# Fitting a nanobody to a clostridial ribonuclease P protein

The nanobody in this tutorial covers a surface where aromatic and valine side chains on β-strands lie beside lysine-rich helices and loops. That surface belongs to the target, the protein component of ribonuclease P from Clostridia. All structures and binding outcomes here are computed predictions, and none comes from an assay.

Target sequence: MKNTVPLKKNSEFLRLYKKGKFFAGKNIVLYVMKNDLGINRLGITVGKKFGKSVKRNRMKRLIRENYRLYEEFVKKGYDLVFVARNTEQMPDFKDVKKEMKFLMKKLDIFEQEKYEQEKQSCLEDG

Starting nanobody: QVQLQESGGGSVQPGGSLTLSCAASGYTFSTNDMGWFRQAPGKENEGVAAITAYDDETTYADSVKGRFTISRDNAKDTVYLRMNSLKPEDTAIYYCASGGVDIYEEERVRYWGQGTQVTVSS

The predicted pose of the binder on its target:
Amino acid sequence: MKNTVPLKKNSEFLRLYKKGKFFAGKNIVLYVMKNDLGINRLGITVGKKFGKSVKRNRMKRLIRENYRLYEEFVKKGYDLVFVARNTEQMPDFKDVKKEMKFLMKKLDIFEQEKYEQEKQSCLEDG
Amino acid sequence: QVQLQESGGGSVQPGGSLTLSCAASGYTFSTNDMGWFRQAPGKENEGVAAITAYDDETTYADSVKGRFTISRDNAKDTVYLRMNSLKPEDTAIYYCASGGVDIYEEERVRYWGQGTQVTVSS
Repeated sequence: MKNTVPLKKNSEFLRLYKKGKFFAGKNIVLYVMKNDLGINRLGITVGKKFGKSVKRNRMKRLIRENYRLYEEFVKKGYDLVFVARNTEQMPDFKDVKKEMKFLMKKLDIFEQEKYEQEKQSCLEDG
Repeated sequence: QVQLQESGGGSVQPGGSLTLSCAASGYTFSTNDMGWFRQAPGKENEGVAAITAYDDETTYADSVKGRFTISRDNAKDTVYLRMNSLKPEDTAIYYCASGGVDIYEEERVRYWGQGTQVTVSS
């Protein structure tokens, strides 16, 4: 990732849960808060009952991989926490891709016009 | 100012029914998960039920499945907990919860109500 570092401290996650802007989606809840660092900080967590460690790690990987695809189009200077809901059926890569863009648009941190322009010129699946 | 106000608590005999209500104000209710937690005397807080903002998907603690039903009314900014077949072990203060609610992770609750007492005894 070029402009994003991990959010690691539990206190930073708790601050977003209590004070961040958020939107509760179908499979994912997204929290965001502006920082003054000029870069993004990314946290990814799953609910305690999300399943065994293999499923938890797969879900974290799906979110991280989709974030990498979108990173250029995410506004800079934000802390972000994606929380995966404990659901009976695990979403696939495309489900997570669609939902993450939706959530980032709802929270006004996604540069949709830039994304559409570059998507049209470059077929950006990767 | 965000407020969650519970009502509908009270005393009931075992096997009885109660419906709790929680009226929300001061924020956008329709975009928040809602839920209920309870605390019995001398016990830790326990998640009871939650309902998602997106598609009204519900989750329940194993101890209340089949007996309790959570629902929401976005037009009234209100969440409900219908409690049937009540048992003495359901005696607790019941708290309304809002935010990104997961009944197993109370730390993610953004807003709490003040609580309403439910007492189940003969």

Residues are numbered sequentially along each chain, not by an antibody scheme. Each round makes replacements in the binding loops (CDR1, CDR2 and CDR3) of the best design so far and is compared with that design. Only improvements are carried forward.

## Charged contacts in CDR3 and CDR1

Problem 1. Does the binder attach to the target better after R110F in CDR3?

Solution. No, it is predicted to attach far less well. Binder Arg110 hydrogen-bonds to the backbone of target Leu16, Tyr17, Lys18 and Gly20 at a helix end, and rests against Lys18, Lys19 and Phe22. A phenylalanine ring cannot donate those bonds, which may be why the variant cannot be placed reliably.

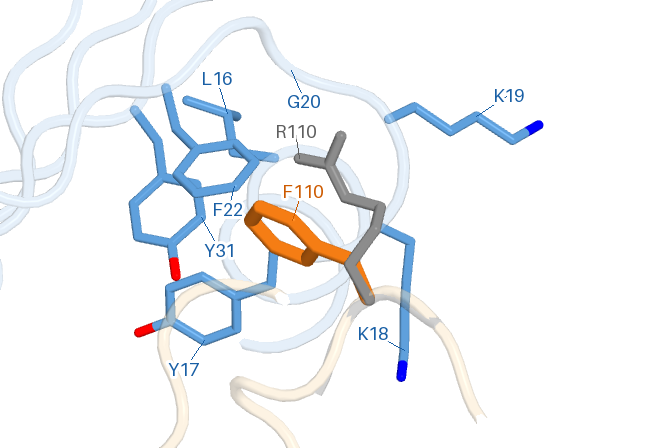
R110F overlaid on the earlier pose near target Leu16 to Gly20, with the old side chain gray, the new one orange and target residues blue. Each close-up shows one of several predicted models, with close polar atoms joined by dashes; the description keeps to bonds found in a majority of the models.

Problem 2. Is binding diminished in the CDR1 variant D33N?

Solution. Yes, predicted binding is greatly diminished. Binder Asp33 forms a salt bridge with target Arg85, whereas the variant has no dependable binding position. Asparagine is similar in shape but neutral, so the charge probably matters.

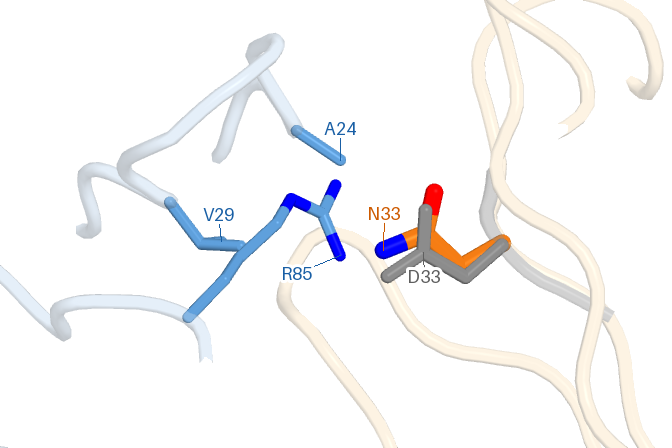
D33N overlaid on the earlier pose, with target Ala24, Val29 and Arg85.

## Across the binding loops

Problem 3. Would Y54R, G100Y, D102V and Y104W together compromise the binder's hold?

Solution. Yes, the modelled hold is severely compromised. Binder Tyr54 lies against target Gly25 and Lys26, and binder Tyr104 against target Lys49, while positions 100 and 102 only graze the surface. The new contacts are uncertain. Arginine near a lysine, or bulk at 100, could be responsible, but neither is tested alone here.

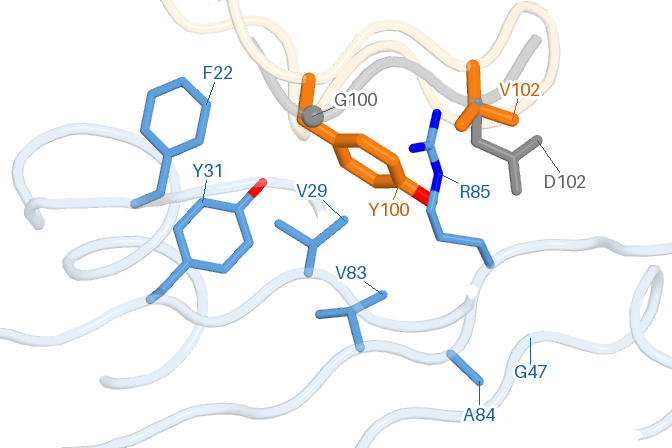
G100Y and D102V near target Phe22, Tyr31 and Gly47.

Problem 4. What consequence do D33L, D102L, Y104H and R110N have for binding?

Solution. Predicted binding becomes much weaker, and no trustworthy complex emerges. Leucine cannot form the salt bridge to target Arg85, and asparagine is probably too short to replace binder Arg110 at the helix end. This fits the first two rounds, though the other replacements may contribute.

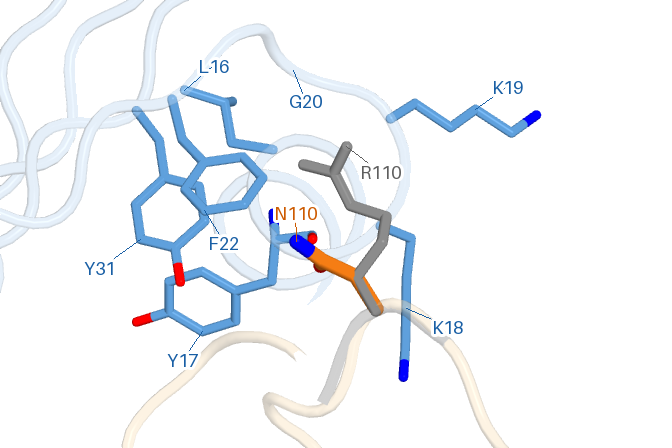
R110N overlaid on the earlier pose, with target Leu16 to Gly20 and Phe22.

Problem 5. Is binding preserved with T31S, D55T, G100E and E105L?

Solution. No, computed binding is sharply reduced, and the binder's placement is unclear. Beforehand, binder Thr31 and Asp55 make only glancing contact, while Glu105 hydrogen-bonds to the backbone of target Lys48. Leucine's side chain cannot keep that bond, and Glu100 would bring a charge near target Val29 and Val83. Either could hurt.

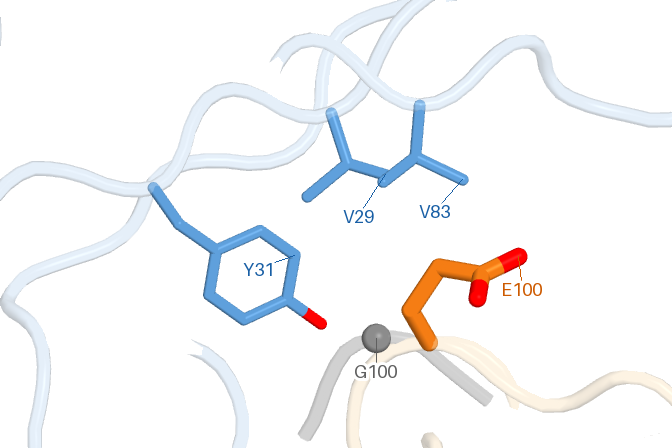
G100E beside target Val29, Tyr31 and Val83.

Problem 6. In which direction does binding move with D33I, A53T, E105N and V109A?

Solution. Steeply downward, in the prediction. Binder Ile33 meets target Ala24 in place of the Arg85 salt bridge, binder Thr53 and Asn105 make no lasting contact, and Ala109 keeps the backbone bond to target Lys18. The binder shifts: its Thr52 leaves target Arg85, its Phe29 reaches target Lys21, and its Tyr54 moves from target Gly25 and Lys26 to Phe23 and Phe102. These new contacts apparently do not repay the losses.

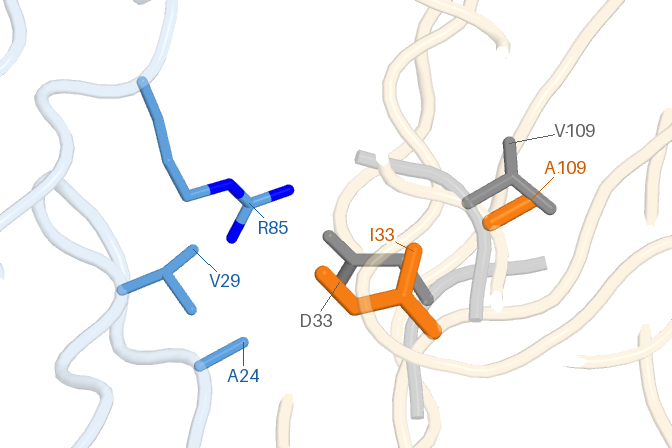
D33I and V109A, with target Ala24, Val29 and Arg85.

## The CDR1 and CDR2 rim

Problem 7. Does the binder attach better after N32Q?

Solution. No, it is expected to attach far less well. Binder Asn32 sits against target Phe22, and with glutamine no clear arrangement is found. The amide is retained, so the extra length may be the difficulty.

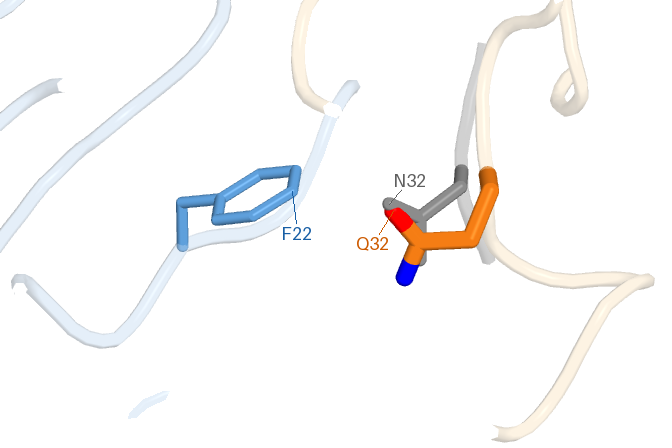
N32Q next to target Phe22.

Problem 8. Is binding diminished in the CDR2 variant E57S?

Solution. No, predicted binding is enhanced, and E57S joins the best design so far. Neither glutamate nor serine here holds a contact with the target. Elsewhere, binder Asp102 gains a hydrogen bond to target Asn86, and binder Asn32 eases away from target Phe22. The benefit seems to be indirect.

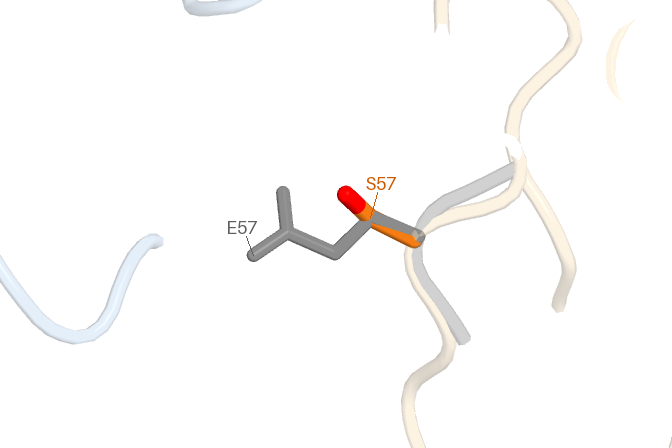
E57S, with no target residue near enough to be drawn.

## Around the target's helix and loop contacts

Problem 9. Would D33P, Y54N, D102Q and R108W compromise the hold?

Solution. Yes, the predicted hold is far weaker, with no convincing placement. The replacements disturb contacts with target Arg85, Lys26 and Asn86, and put a bulky ring where binder Arg108 lies against target Tyr17 and Val83. Losing the salt bridge might suffice, but the effects cannot be separated.

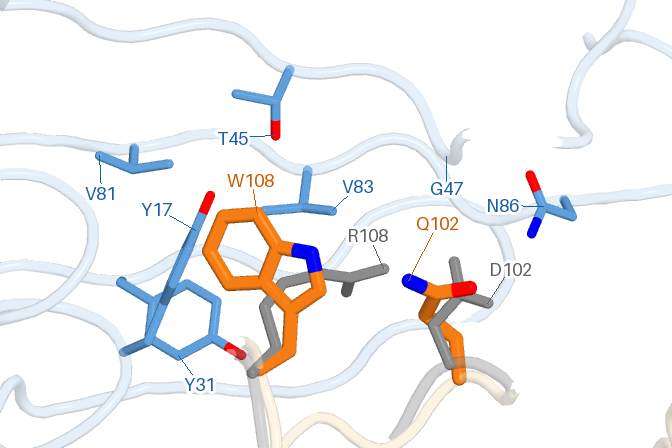
R108W and D102Q overlaid on the earlier pose, with target Tyr17, Val83 and Asn86.

Problem 10. What consequence does R110M have for binding?

Solution. Modelled binding becomes much weaker, and the variant's contacts are unresolved. Methionine is long and flexible like arginine, but cannot donate hydrogen bonds to the target's helix end. Reach alone appears insufficient.

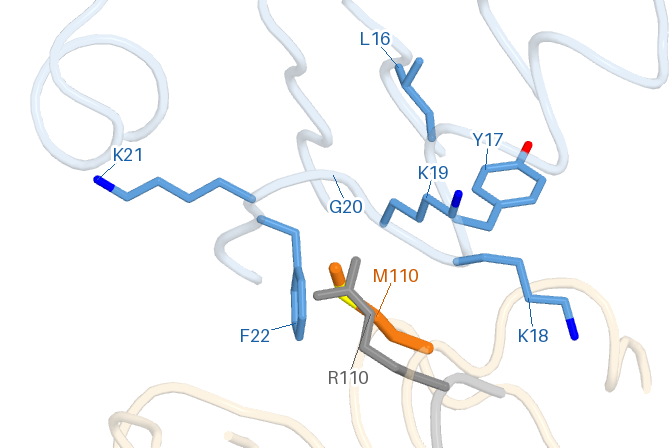
R110M beside target Leu16 to Phe22.

Problem 11. Is binding preserved with D33L, D102N, Y104I and R110I?

Solution. No, predicted binding is greatly reduced, and no reliable complex forms in the calculation. As in round 4, hydrocarbon replaces the charge facing target Arg85 while the bonds made by binder Arg110 are removed, which probably explains much of the loss.

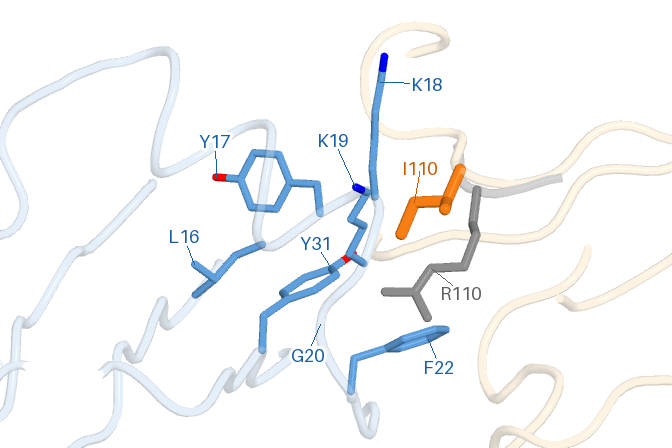
R110I with target Leu16 to Gly20, Phe22 and Tyr31.

## CDR3 over the target's strands

Problem 12. In which direction does binding move with G100A?

Solution. Upward: predicted binding improves, and G100A is kept alongside E57S. Binder Gly100 only brushes target Phe22 and Tyr31, whereas alanine nestles against Phe22 and Val29. Its methyl group plausibly fills a small nonpolar gap. The gain comes even though binder Glu105 loses its contacts with target Lys48.

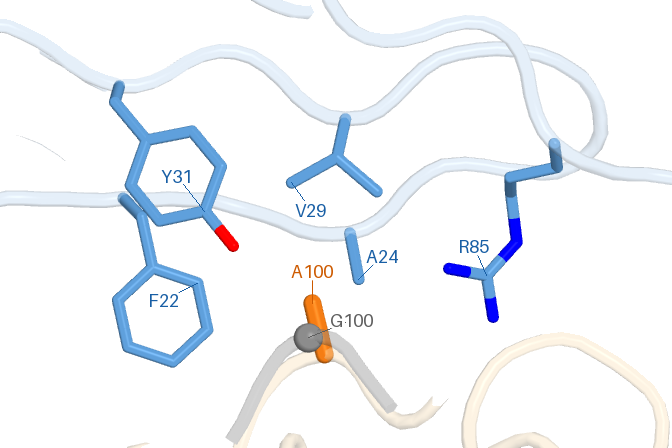
G100A among target Phe22, Val29 and Tyr31.

Problem 13. Does the binder attach better after A100L?

Solution. No, it is predicted to attach far less well. Alanine's fit against target Phe22 and Val29 gives way to an uncertain placement. Leucine is also nonpolar, so it is probably too large for the space.

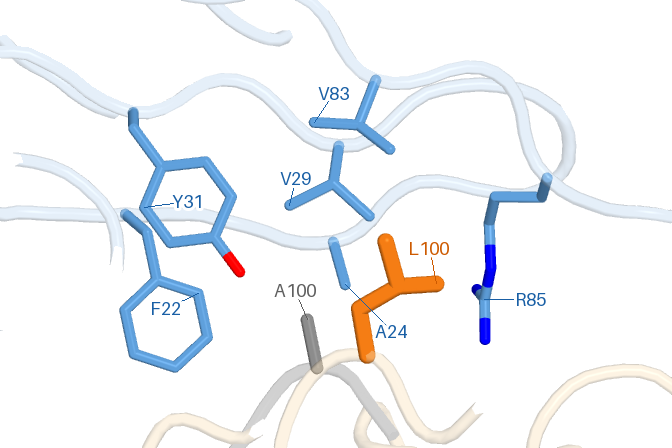
A100L among target Phe22, Val29, Tyr31 and Val83.

Problem 14. Is binding diminished in the A100S variant?

Solution. Yes, computed binding is diminished, though less than with leucine, and Ala100 stays. Serine still touches target Phe22 and Val29. Its size seems acceptable, but burying a hydroxyl against nonpolar side chains is likely to be costly.

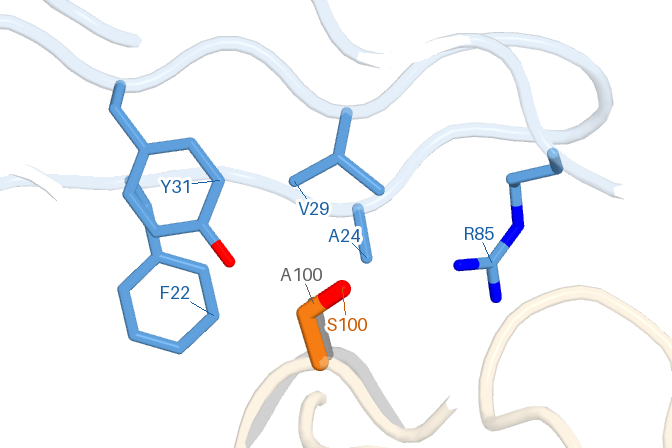
A100S among target Phe22, Val29 and Tyr31.

## CDR1 beside target Arg85 and Phe22

Problem 15. Would D33S compromise the hold?

Solution. Yes, the expected hold is badly compromised, with no well-defined complex. Serine is polar but short and neutral, so it cannot reproduce the salt bridge from binder Asp33 to target Arg85. This again points to charge.

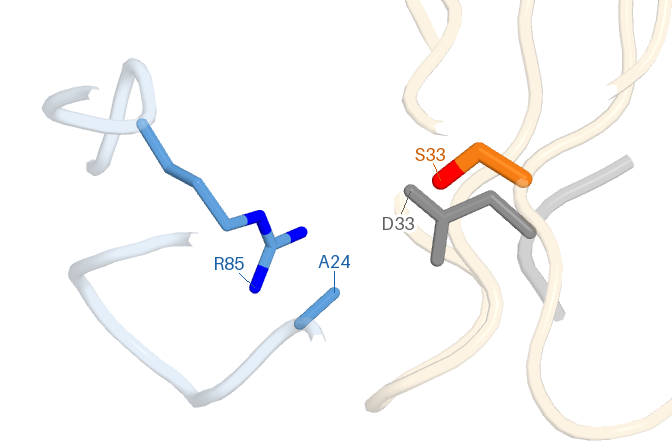
D33S with target Ala24 and Arg85.

Problem 16. What consequence does N32G have for binding?

Solution. Predicted binding becomes much weaker. Both asparagine and glycine only skim target Phe22 here, so the contacts do not explain it. Since glutamine also fares poorly, binder Asn32 may help to shape CDR1.

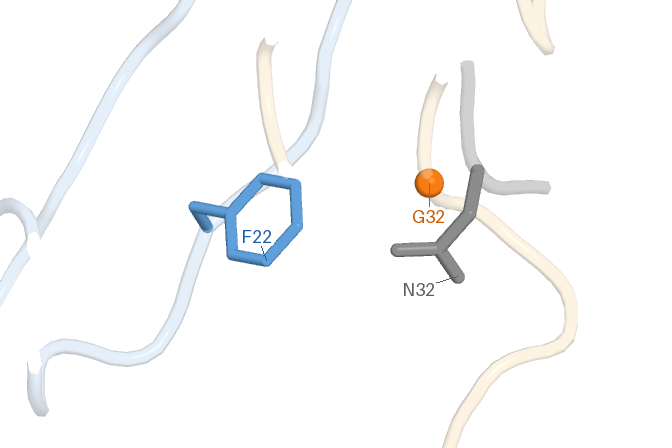
N32G next to target Phe22.

## CDR2, and CDR3 along the target's helix

Problem 17. Is binding preserved with D56G, E106P, E107D and R108I?

Solution. It is predicted to be preserved and improved, and all four replacements are kept. Binder Ile108 maintains the contact with target Tyr17, gives up Val83 and gains a backbone hydrogen bond to target Tyr31. Binder Asp107 stays against target Leu14 but loses the backbone bond to Lys18. Position 56 still has no lasting contact, and Pro106 loses a faint one with target Lys18.

Elsewhere, binder Tyr54 parts from target Gly25, binder Ala100 parts from target Phe22, and binder Val109 loses its backbone bond to target Lys18. Isoleucine may suit this nonpolar patch on a positively charged target, and proline may stiffen the loop, but no single replacement can take the credit.

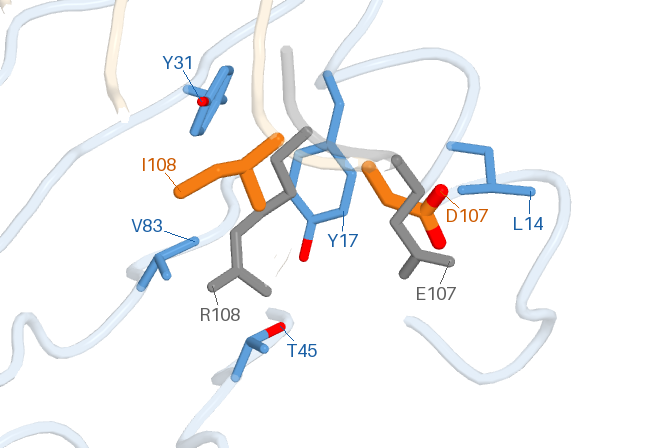
R108I and E107D with target Leu14, Tyr17, Tyr31 and Val83.

## The whole interface

The best design overall carries D56G, E57S, G100A, E106P, E107D and R108I. It is predicted to bind far better than the starting nanobody, and its interface is modelled with confidence.

Final nanobody: QVQLQESGGGSVQPGGSLTLSCAASGYTFSTNDMGWFRQAPGKENEGVAAITAYDGSTTYADSVKGRFTISRDNAKDTVYLRMNSLKPEDTAIYYCASGAVDIYEPDIVRYWGQGTQVTVSS

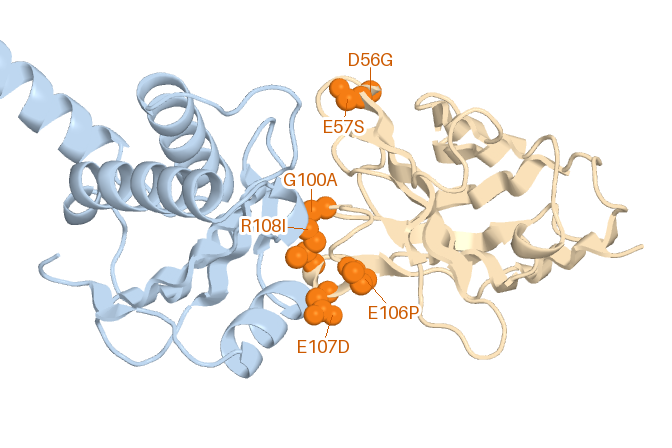
The final complex, with the target pale blue, the binder pale orange and side chains that differ from the start as orange spheres.

The predictions favor two charged anchors on the binder: Asp33, paired with target Arg85, and Arg110, donating hydrogen bonds to the backbone at the target's helix end. They also favor a small nonpolar side chain at 100, with alanine against target Val29, and asparagine at 32, for reasons the contacts leave open.

Around these, binder Tyr54 and Tyr104 lie against target Lys26 and Lys49, binder Asp102 bonds to target Asn86, and binder Asp107 and Ile108 cover target Leu14 and Tyr17. None of these binder positions is varied alone, so their preferences are less certain. Outside the contact surface, serine is favored over glutamate at 57.

The predictions argue against neutral residues at 33, hydrophobic substitutes for Arg110, glutamine or glycine at 32, and bulky or polar side chains in place of Ala100.